A methionine on a loop of the target, the gamma subunit of 2-oxoglutarate ferredoxin oxidoreductase from Bacillota, lies against the sheet of a 71-residue minibinder. Beside it, strand 7 of the binder pairs with a target strand.

Target: MRLNVRFAGAGGQGVILSSVLLAKAYGLGEDMNISQTQSYGPEARGGACKAEVVISDEYIDYMKVDDVDVFIAYNQTGYDKYCSDLETKDMVLINSTLVTTNNPDHYHIPGTKIAEEMGKPQVVNMVMLGALTKLLPRLHYDKVMDAIWEDFPASLAVSNMEAFDKGYRFMEEQLLQKQSAS

Starting binder: SNEYRVRVRSDEEYRVFVRGKDGEEIEVDAEVEDLDDDIKIYRFETDDDLKNGQVIFEDEDGDRTTLYPNR

Computed backbone of the complex, before any changes:
Amino acid sequence: MRLNVRFAGAGGQGVILSSVLLAKAYGLGEDMNISQTQSYGPEARGGACKAEVVISDEYIDYMKVDDVDVFIAYNQTGYDKYCSDLETKDMVLINSTLVTTNNPDHYHIPGTKIAEEMGKPQVVNMVMLGALTKLLPRLHYDKVMDAIWEDFPASLAVSNMEAFDKGYRFMEEQLLQKQSAS
Amino acid sequence: SNEYRVRVRSDEEYRVFVRGKDGEEIEVDAEVEDLDDDIKIYRFETDDDLKNGQVIFEDEDGDRTTLYPNR
Repeated sequence: MRLNVRFAGAGGQGVILSSVLLAKAYGLGEDMNISQTQSYGPEARGGACKAEVVISDEYIDYMKVDDVDVFIAYNQTGYDKYCSDLETKDMVLINSTLVTTNNPDHYHIPGTKIAEEMGKPQVVNMVMLGALTKLLPRLHYDKVMDAIWEDFPASLAVSNMEAFDKGYRFMEEQLLQKQSAS
Repeated sequence: SNEYRVRVRSDEEYRVFVRGKDGEEIEVDAEVEDLDDDIKIYRFETDDDLKNGQVIFEDEDGDRTTLYPNR
């Protein structure tokens, strides 16, 4: 198995942090081989930025994403800049509070709205990571929770874990509704 | 010191850094052997135990790729 994941958004939306947490959860928690790539440059500061993760149960010799399997967009600018090489079969998650798309096959998660309802607009990335975790193969909820607990100061870990849980449960409910409607 | 060997498929040149469990990042002087048109072996030594650490490859554009887990 090789899974190529791309995160896109604005600087400060936790794009890089989300990719690091996913890498730790798969690498340390699920015992997978991981390569995580992030761009540093003028466009990442106040503009669109991306971070990418390669996940494999085999040795990774090509360390960068060449074919995107999973794309997650936090805002419209990130979506518009980094969606151009996506194929129809690719999994796409959007923060539907800030991203508009014409494709009904994309997963719409109101990440910003959920974080604002918690009173913590800074945890949007954890809401989105929660939804993503429900959809990704061979990734357990508790392994991502462990990564969040270990990566944040204790004073911030609980709220980030709560945001993750809300995103995960939102996606769980969405999947049940789709199953009922078909 | 510990010797590490990483096989990389790329036509780019990388600078190699290691980050140990204490979080400090140190550039390593890696020997590079070309095995094929696009396959290279990066060989380096470090005092760090990278079981819980990271190997970081920085490309010519300054983009960084980190390998997890580092065994």

All structures and binding effects here are predicted by computer, not measured. Each mutant is made from and compared with the template, the best design so far. Swaps are in the binder, and the residues they touch belong to the target, including that methionine, M63.

## Mutant 1

Q: What does E12→V + Y68→V + P69→Y do? E12 forms a salt bridge with target K64, Y68 on strand 7 rests on A23, K24 and I34, and P69 grazes G27 and M32.

A: Predicted binding is about the same, and the template stays. The bridge and Y68's side-chain contacts go, but in a shifted pose Y69 meets target Y59 and hydrogen-bonds to the I60 backbone. Gains may offset losses.

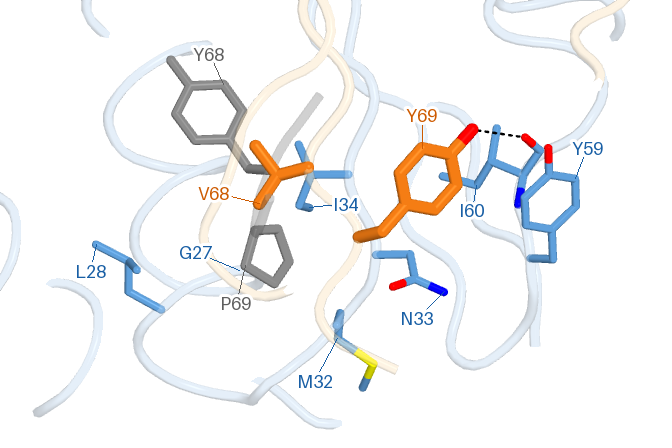
Y68→V + P69→Y near target I34, Y59 and I60, with old side chains gray, new ones orange and target residues blue. Here and below, any dashes link polar atoms that lie close in one sampled model; a bond that most other predictions lack is treated as absent in the text.

## Mutant 2

Q: On strand 1, R7 lies against target Y59, while R9 touches Y62 and pairs with D61's charge. F57 on strand 6 contacts M63. How does R7→W + R9→Y + F57→M fare?

A: It is far less likely to bind, by the model, and is dropped. No reliable pose emerges, so contacts cannot show which swap is responsible.

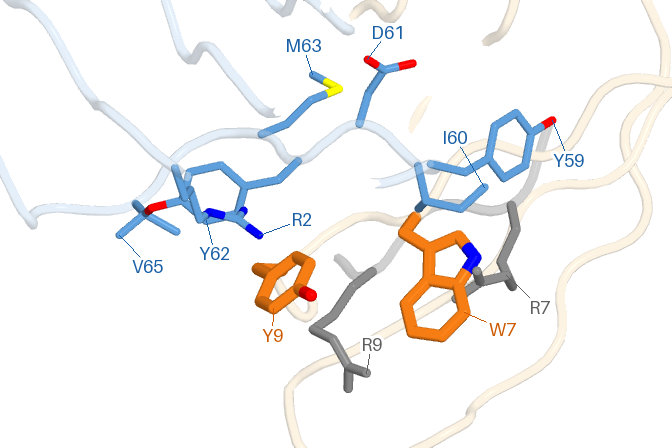
R7→W + R9→Y near target Y59, D61 and Y62.

## Mutant 3

Q: R64 on strand 7 shares a backbone hydrogen bond with target Q38. What follows from R64→L?

A: Predicted binding is far stronger, and this becomes the template. L64 makes the same bond, so the contacts do not explain the gain.

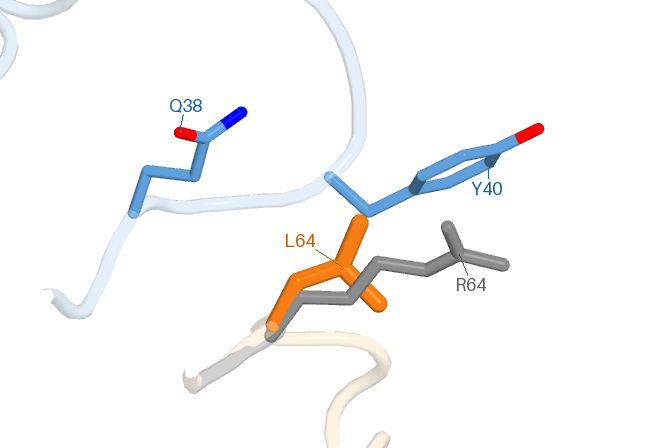
R64→L beside target Q38 and Y40.

## Mutant 4

Q: V8 on strand 1 and T65 and L67 on strand 7 surround target M63. T65 also hydrogen-bonds to T37, and L67 touches S35. What about V8→I + T65→S + L67→K?

A: This is expected to be a stronger binder, and all three swaps are kept. The M63 and T37 contacts persist, K67 trades S35 for a hydrogen bond to the I60 backbone, and binder R7 gains a salt bridge with D61. Lysine plausibly suits this spot by offering both a greasy stem and a polar tip, though no swap is isolated.

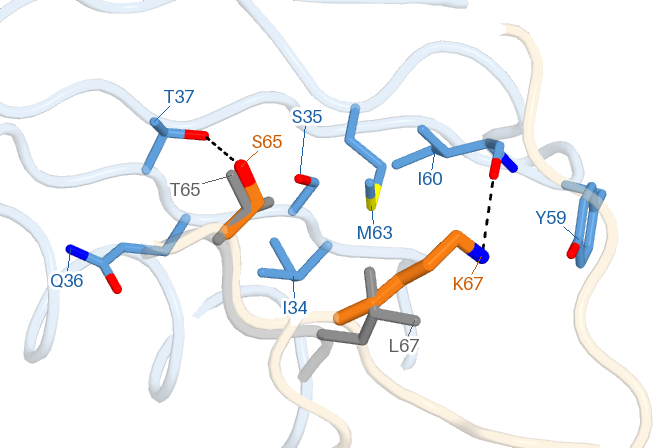
T65→S + L67→K near target T37, I60 and M63.

## Mutant 5

Q: Loop residue Y14 and strand residue S65 both touch target M63, and S65 bonds to T37. How does Y14→I + S65→L compare?

A: Predicted binding is much weaker, with no dependable pose, and the template stands. Leucine cannot make serine's side-chain hydrogen bond and may crowd the strand pairing, but losing the ring at 14 could also matter.

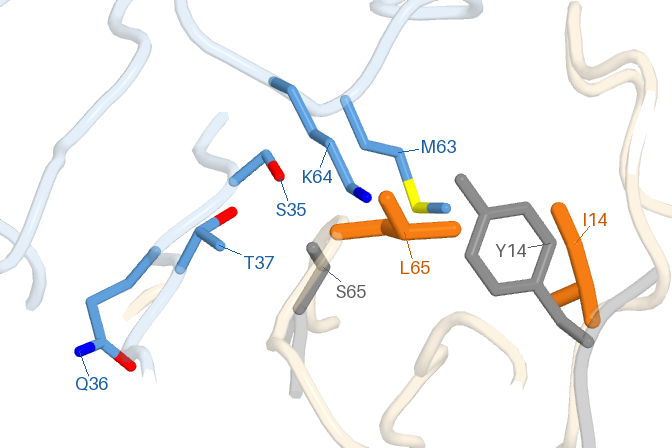
Y14→I + S65→L, laid onto the template's pose, near target T37 and M63.

## Mutant 6

Q: I56 on strand 6 has no lasting target contact, L64 meets Q38 and now Y40, and S65 meets T37 and M63. What does I56→V + L64→R + S65→T do?

A: By the model, it is much less likely to bind, so it is discarded. R64 leans on Q38 instead of Y40, and T65 keeps serine's partners. Binder R9 loses Y62 and binder D59 loses its bridge to K64, indirect losses that may contribute.

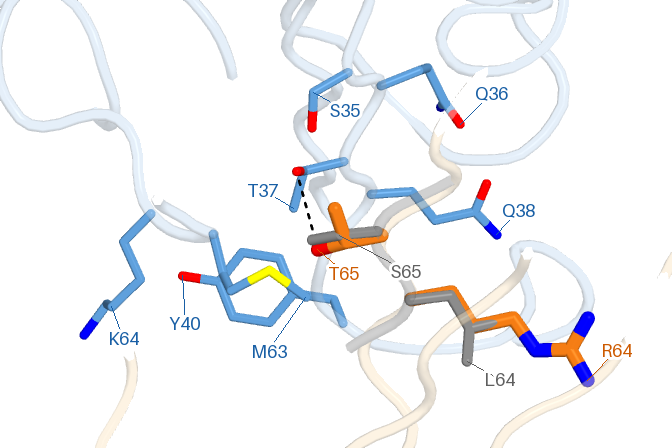
L64→R + S65→T near target T37, Q38 and Y40.

## Mutant 7

Q: N70, in the binder's tail, has no steady partner. What comes of N70→K?

A: Predicted binding hardly changes, and the swap is not kept. K70 lies along target G27, M32 and N33 and forms a salt bridge with D31. Contacts from a flexible tail may be worth little.

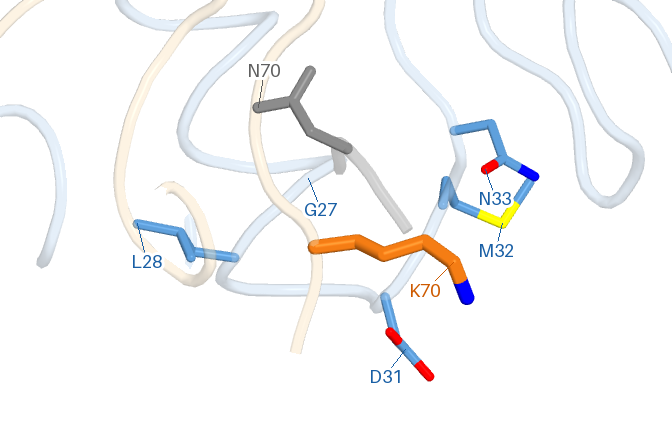
N70→K near target D31, M32 and N33, with the old binder laid onto the new pose.

## Mutant 8

Q: R9 holds target D61 by backbone and charge, and rests on Y62. What is the effect of R9→I?

A: The mutant is expected to be a weaker binder, so R9 stays. I9 keeps the backbone bond but loses the salt bridge and Y62, probably because the short, branched chain cannot reach that ring.

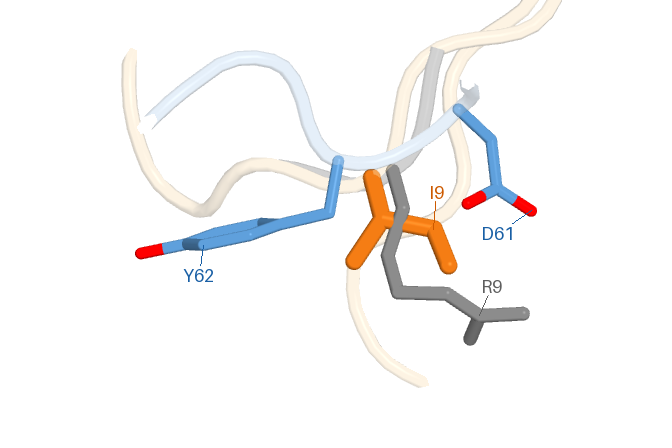
R9→I beside target D61 and Y62.

## Mutant 9

Q: R7 engages target Y59 and D61, T66 pairs with the Q36 backbone, and K67 reaches I60 and M63. How does R7→M + T66→Q + K67→M fare?

A: Predicted binding is far weaker, and the template holds. Q66 adds a hydrogen bond to Q36, and binder N70 finds Y59 and I60. However, M7 lacks the D61 bridge, and M67, now against S35 and I60, loses lysine's hydrogen bond and M63. Those losses may outweigh the additions.

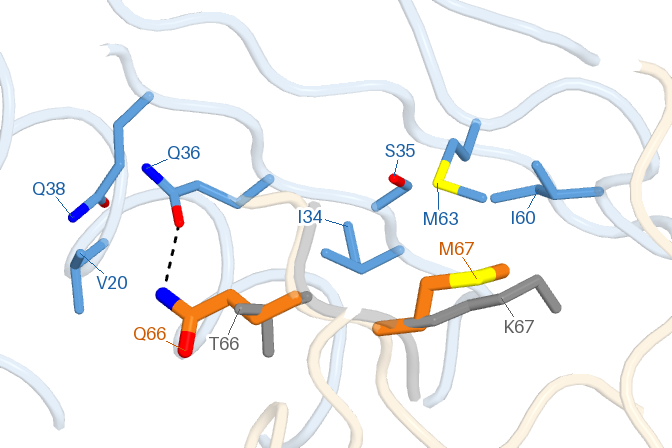
T66→Q + K67→M near target Q36, I60 and M63.

## Mutant 10

Q: On strand 7, D63 hydrogen-bonds to target S39, and L64 contacts Q38 and Y40. What about D63→T + L64→R?

A: It is about as likely to bind, by the model, and is not adopted. T63 touches S39 without the bond, and R64 keeps only the Q38 backbone pairing. Arginine at 64 is thus not always costly; T63 may compensate, though the contacts do not show how.

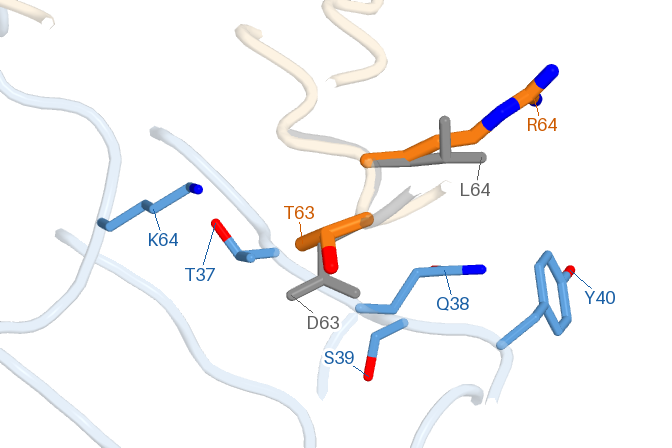
D63→T + L64→R near target Q38, S39 and Y40.

## Mutant 11

Q: R7 contacts target Y59 and D61, while I8 and F57 flank M63. What does R7→I + I8→R + F57→M do?

A: A far weaker binder is expected, and the swaps are dropped. The pose is uncertain, but placing a charge against greasy M63 while removing one beside D61 is a plausible cause.

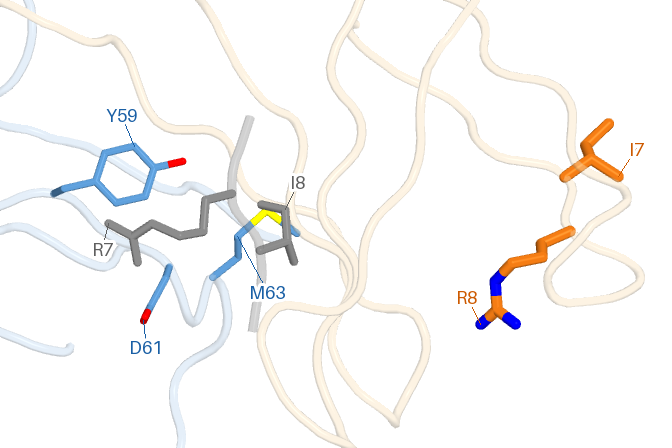
R7→I + I8→R, laid onto the template's pose, near target Y59, D61 and M63.

## Mutant 12

Q: Loop residue N52 makes no steady contact, and F57 sits against target M63. How does N52→Y + F57→W compare?

A: It is more likely to bind, by the model, and becomes the template. Y52 reaches target K24 and I34, and W57 stays on M63, while binder E12 loses K64 and binder Y68 loses A23. Either larger side chain may help by burying more nonpolar surface.

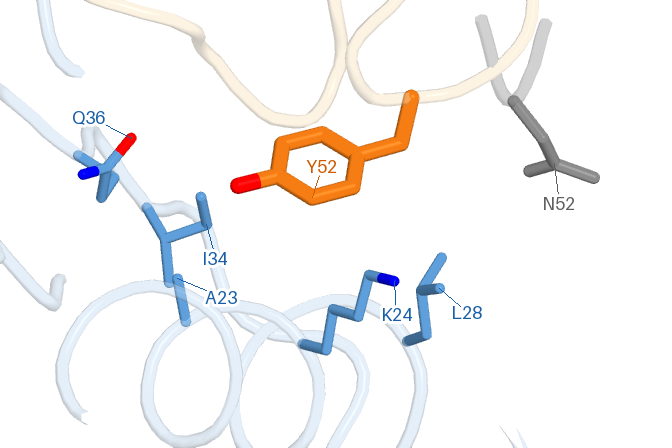
N52→Y near target K24 and I34, with the old binder laid onto the new pose.

## Mutant 13

Q: Y52 covers target K24 and I34, L64 pairs with Q38, and K67 meets I60 and M63. What follows from Y52→N + L64→R + K67→F?

A: Predicted binding is weaker, so the template remains. N52 loses contact, R64 touches Y40, and F67 lies on S35, I60 and M63 without a hydrogen bond. The added packing seemingly cannot replace what is lost.

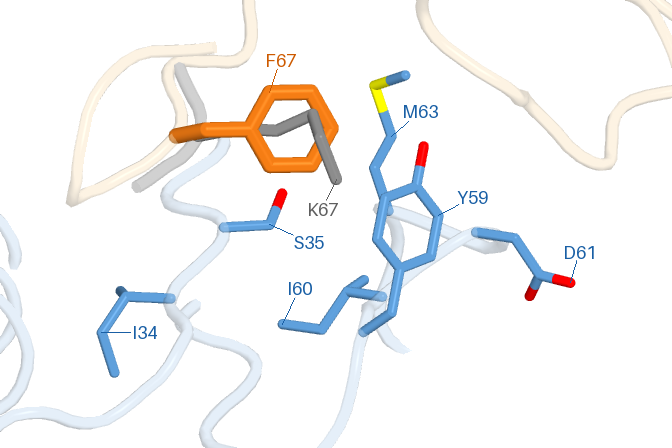
K67→F near target S35, I60 and M63.

## Mutant 14

Q: L64 bonds to the target Q38 backbone; in the tail, P69 rests on N33 and R71 brushes Y59. What about L64→S + P69→L + R71→L?

A: The model makes binding much less likely, and nothing is kept. S64 retains its bond, neither new leucine finds a steady partner, and binder Y52 slips off I34. Proline's rigidity may have helped position the tail.

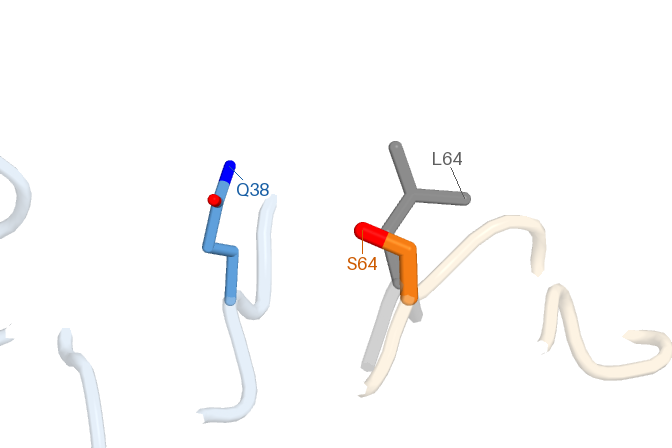
L64→S beside target Q38.

## Mutant 15

Q: D59 on strand 6 bridges to target K64, T66 pairs with Q36, and K67 contacts I60 and M63. How does D59→L + T66→I + K67→S fare?

A: It is expected to be a much weaker binder and is set aside. I66 keeps the backbone pairing, but L59 loses the bridge and S67 only skims I34 and S35. New tail contacts with target D31, N33 and Y59 apparently cannot compensate.

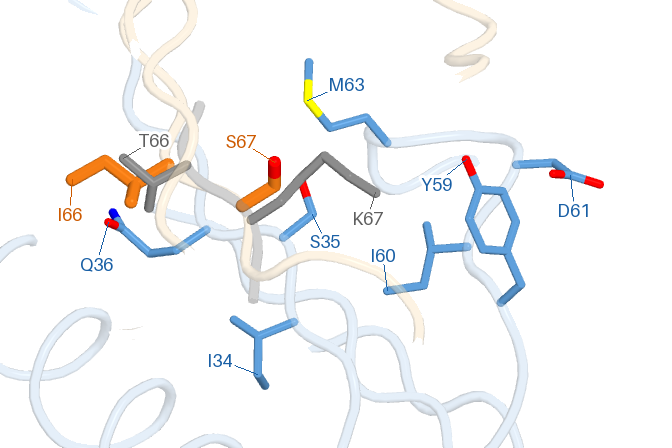
T66→I + K67→S near target Q36, I60 and M63.

## Mutant 16

Q: R9 still bridges to target D61 and lies against Y62. What does R9→Y do alone?

A: Predicted binding is essentially unchanged, and R9 stays. Y9 loses the salt bridge but keeps the backbone bond and touches both D61 and Y62. Set beside R9→I, this suggests that reaching Y62 matters more than charge.

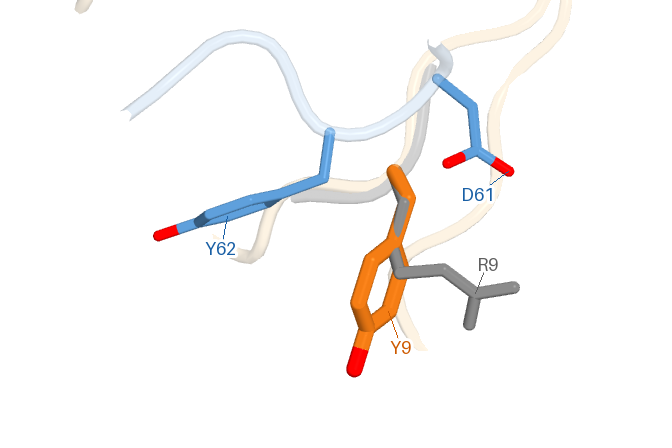
R9→Y beside target D61 and Y62.

## Mutant 17

Q: Y52 lies across target K24 and I34. What comes of Y52→V?

A: Predicted binding is far weaker, so Y52 is retained. The pose shifts, leaving V52 barely reaching D61 and Y62; binder R7 loses its D61 bridge and binder P69 leaves N33. The ring may steady this template, although earlier designs manage with asparagine, so valine's branching may also disturb the loop.

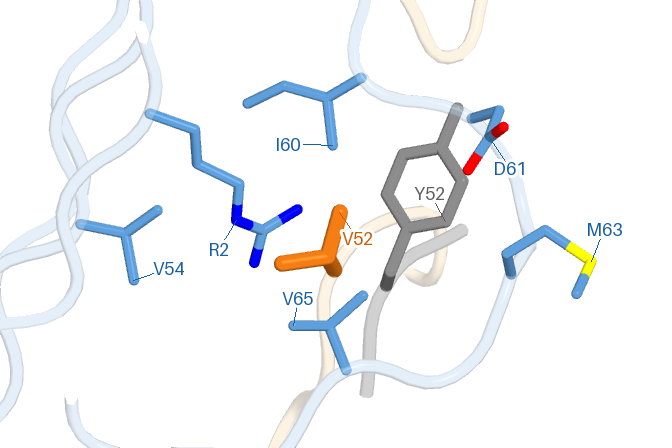
Y52→V near target I60, D61 and M63, with the old binder laid onto the new pose.

## Mutant 18

Q: E25 on strand 3 has no steady target contact, D59 bridges to K64, and P69 touches N33. What does E25→D + D59→E + P69→M do?

A: It is far less likely to bind, by the model, and is dropped. E59 keeps the bridge, but M69 loses N33 and binder Y52 loses I34. The resemblance to mutant 14 points toward the proline, without isolating it.

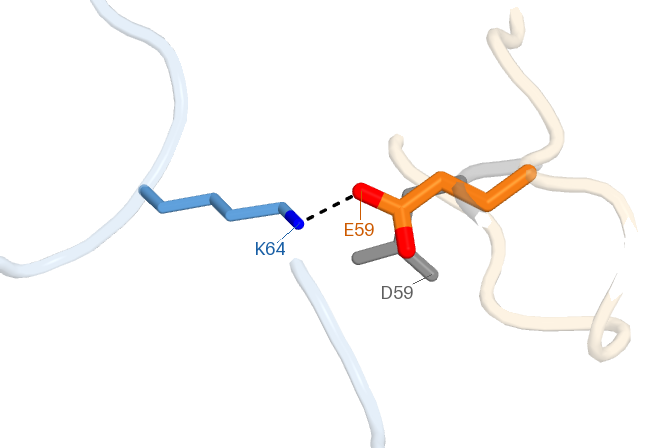
D59→E beside target K64.

## What the target wants

The best design is mutant 12, which carries V8→I + N52→Y + F57→W + R64→L + T65→S + L67→K and is expected to be a far stronger binder than the start.

Final binder: SNEYRVRIRSDEEYRVFVRGKDGEEIEVDAEVEDLDDDIKIYRFETDDDLKYGQVIWEDEDGDLSTKYPNR

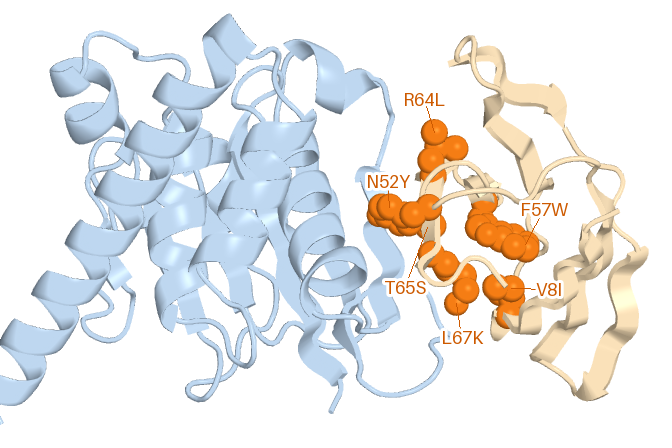
The final complex, with the target pale blue, the binder pale orange and side chains that differ from the start as orange spheres.

The predictions favor a binder whose positions 64, 66 and 68 pair backbones with target Q38, Q36 and I34, and whose nonpolar I8, Y14 and W57 enclose target M63. They favor a small hydroxyl side chain at 65 for target T37 and lysine at 67 for the I60 backbone, with binder R7 and D59 opposite target D61 and K64, though these preferences rest on combined swaps. Single swaps support tyrosine at 52 over target K24 and I34, a side chain at 9 long enough to reach target Y62, and leucine at 64, whose advantage depends on context.

The predictions argue against short, branched side chains at 9 and 52 and, less directly, against charge at 8, bulk at 65, methionine at 57 and replacing P69. Extra contacts from the binder's tail bring no predicted gain on their own.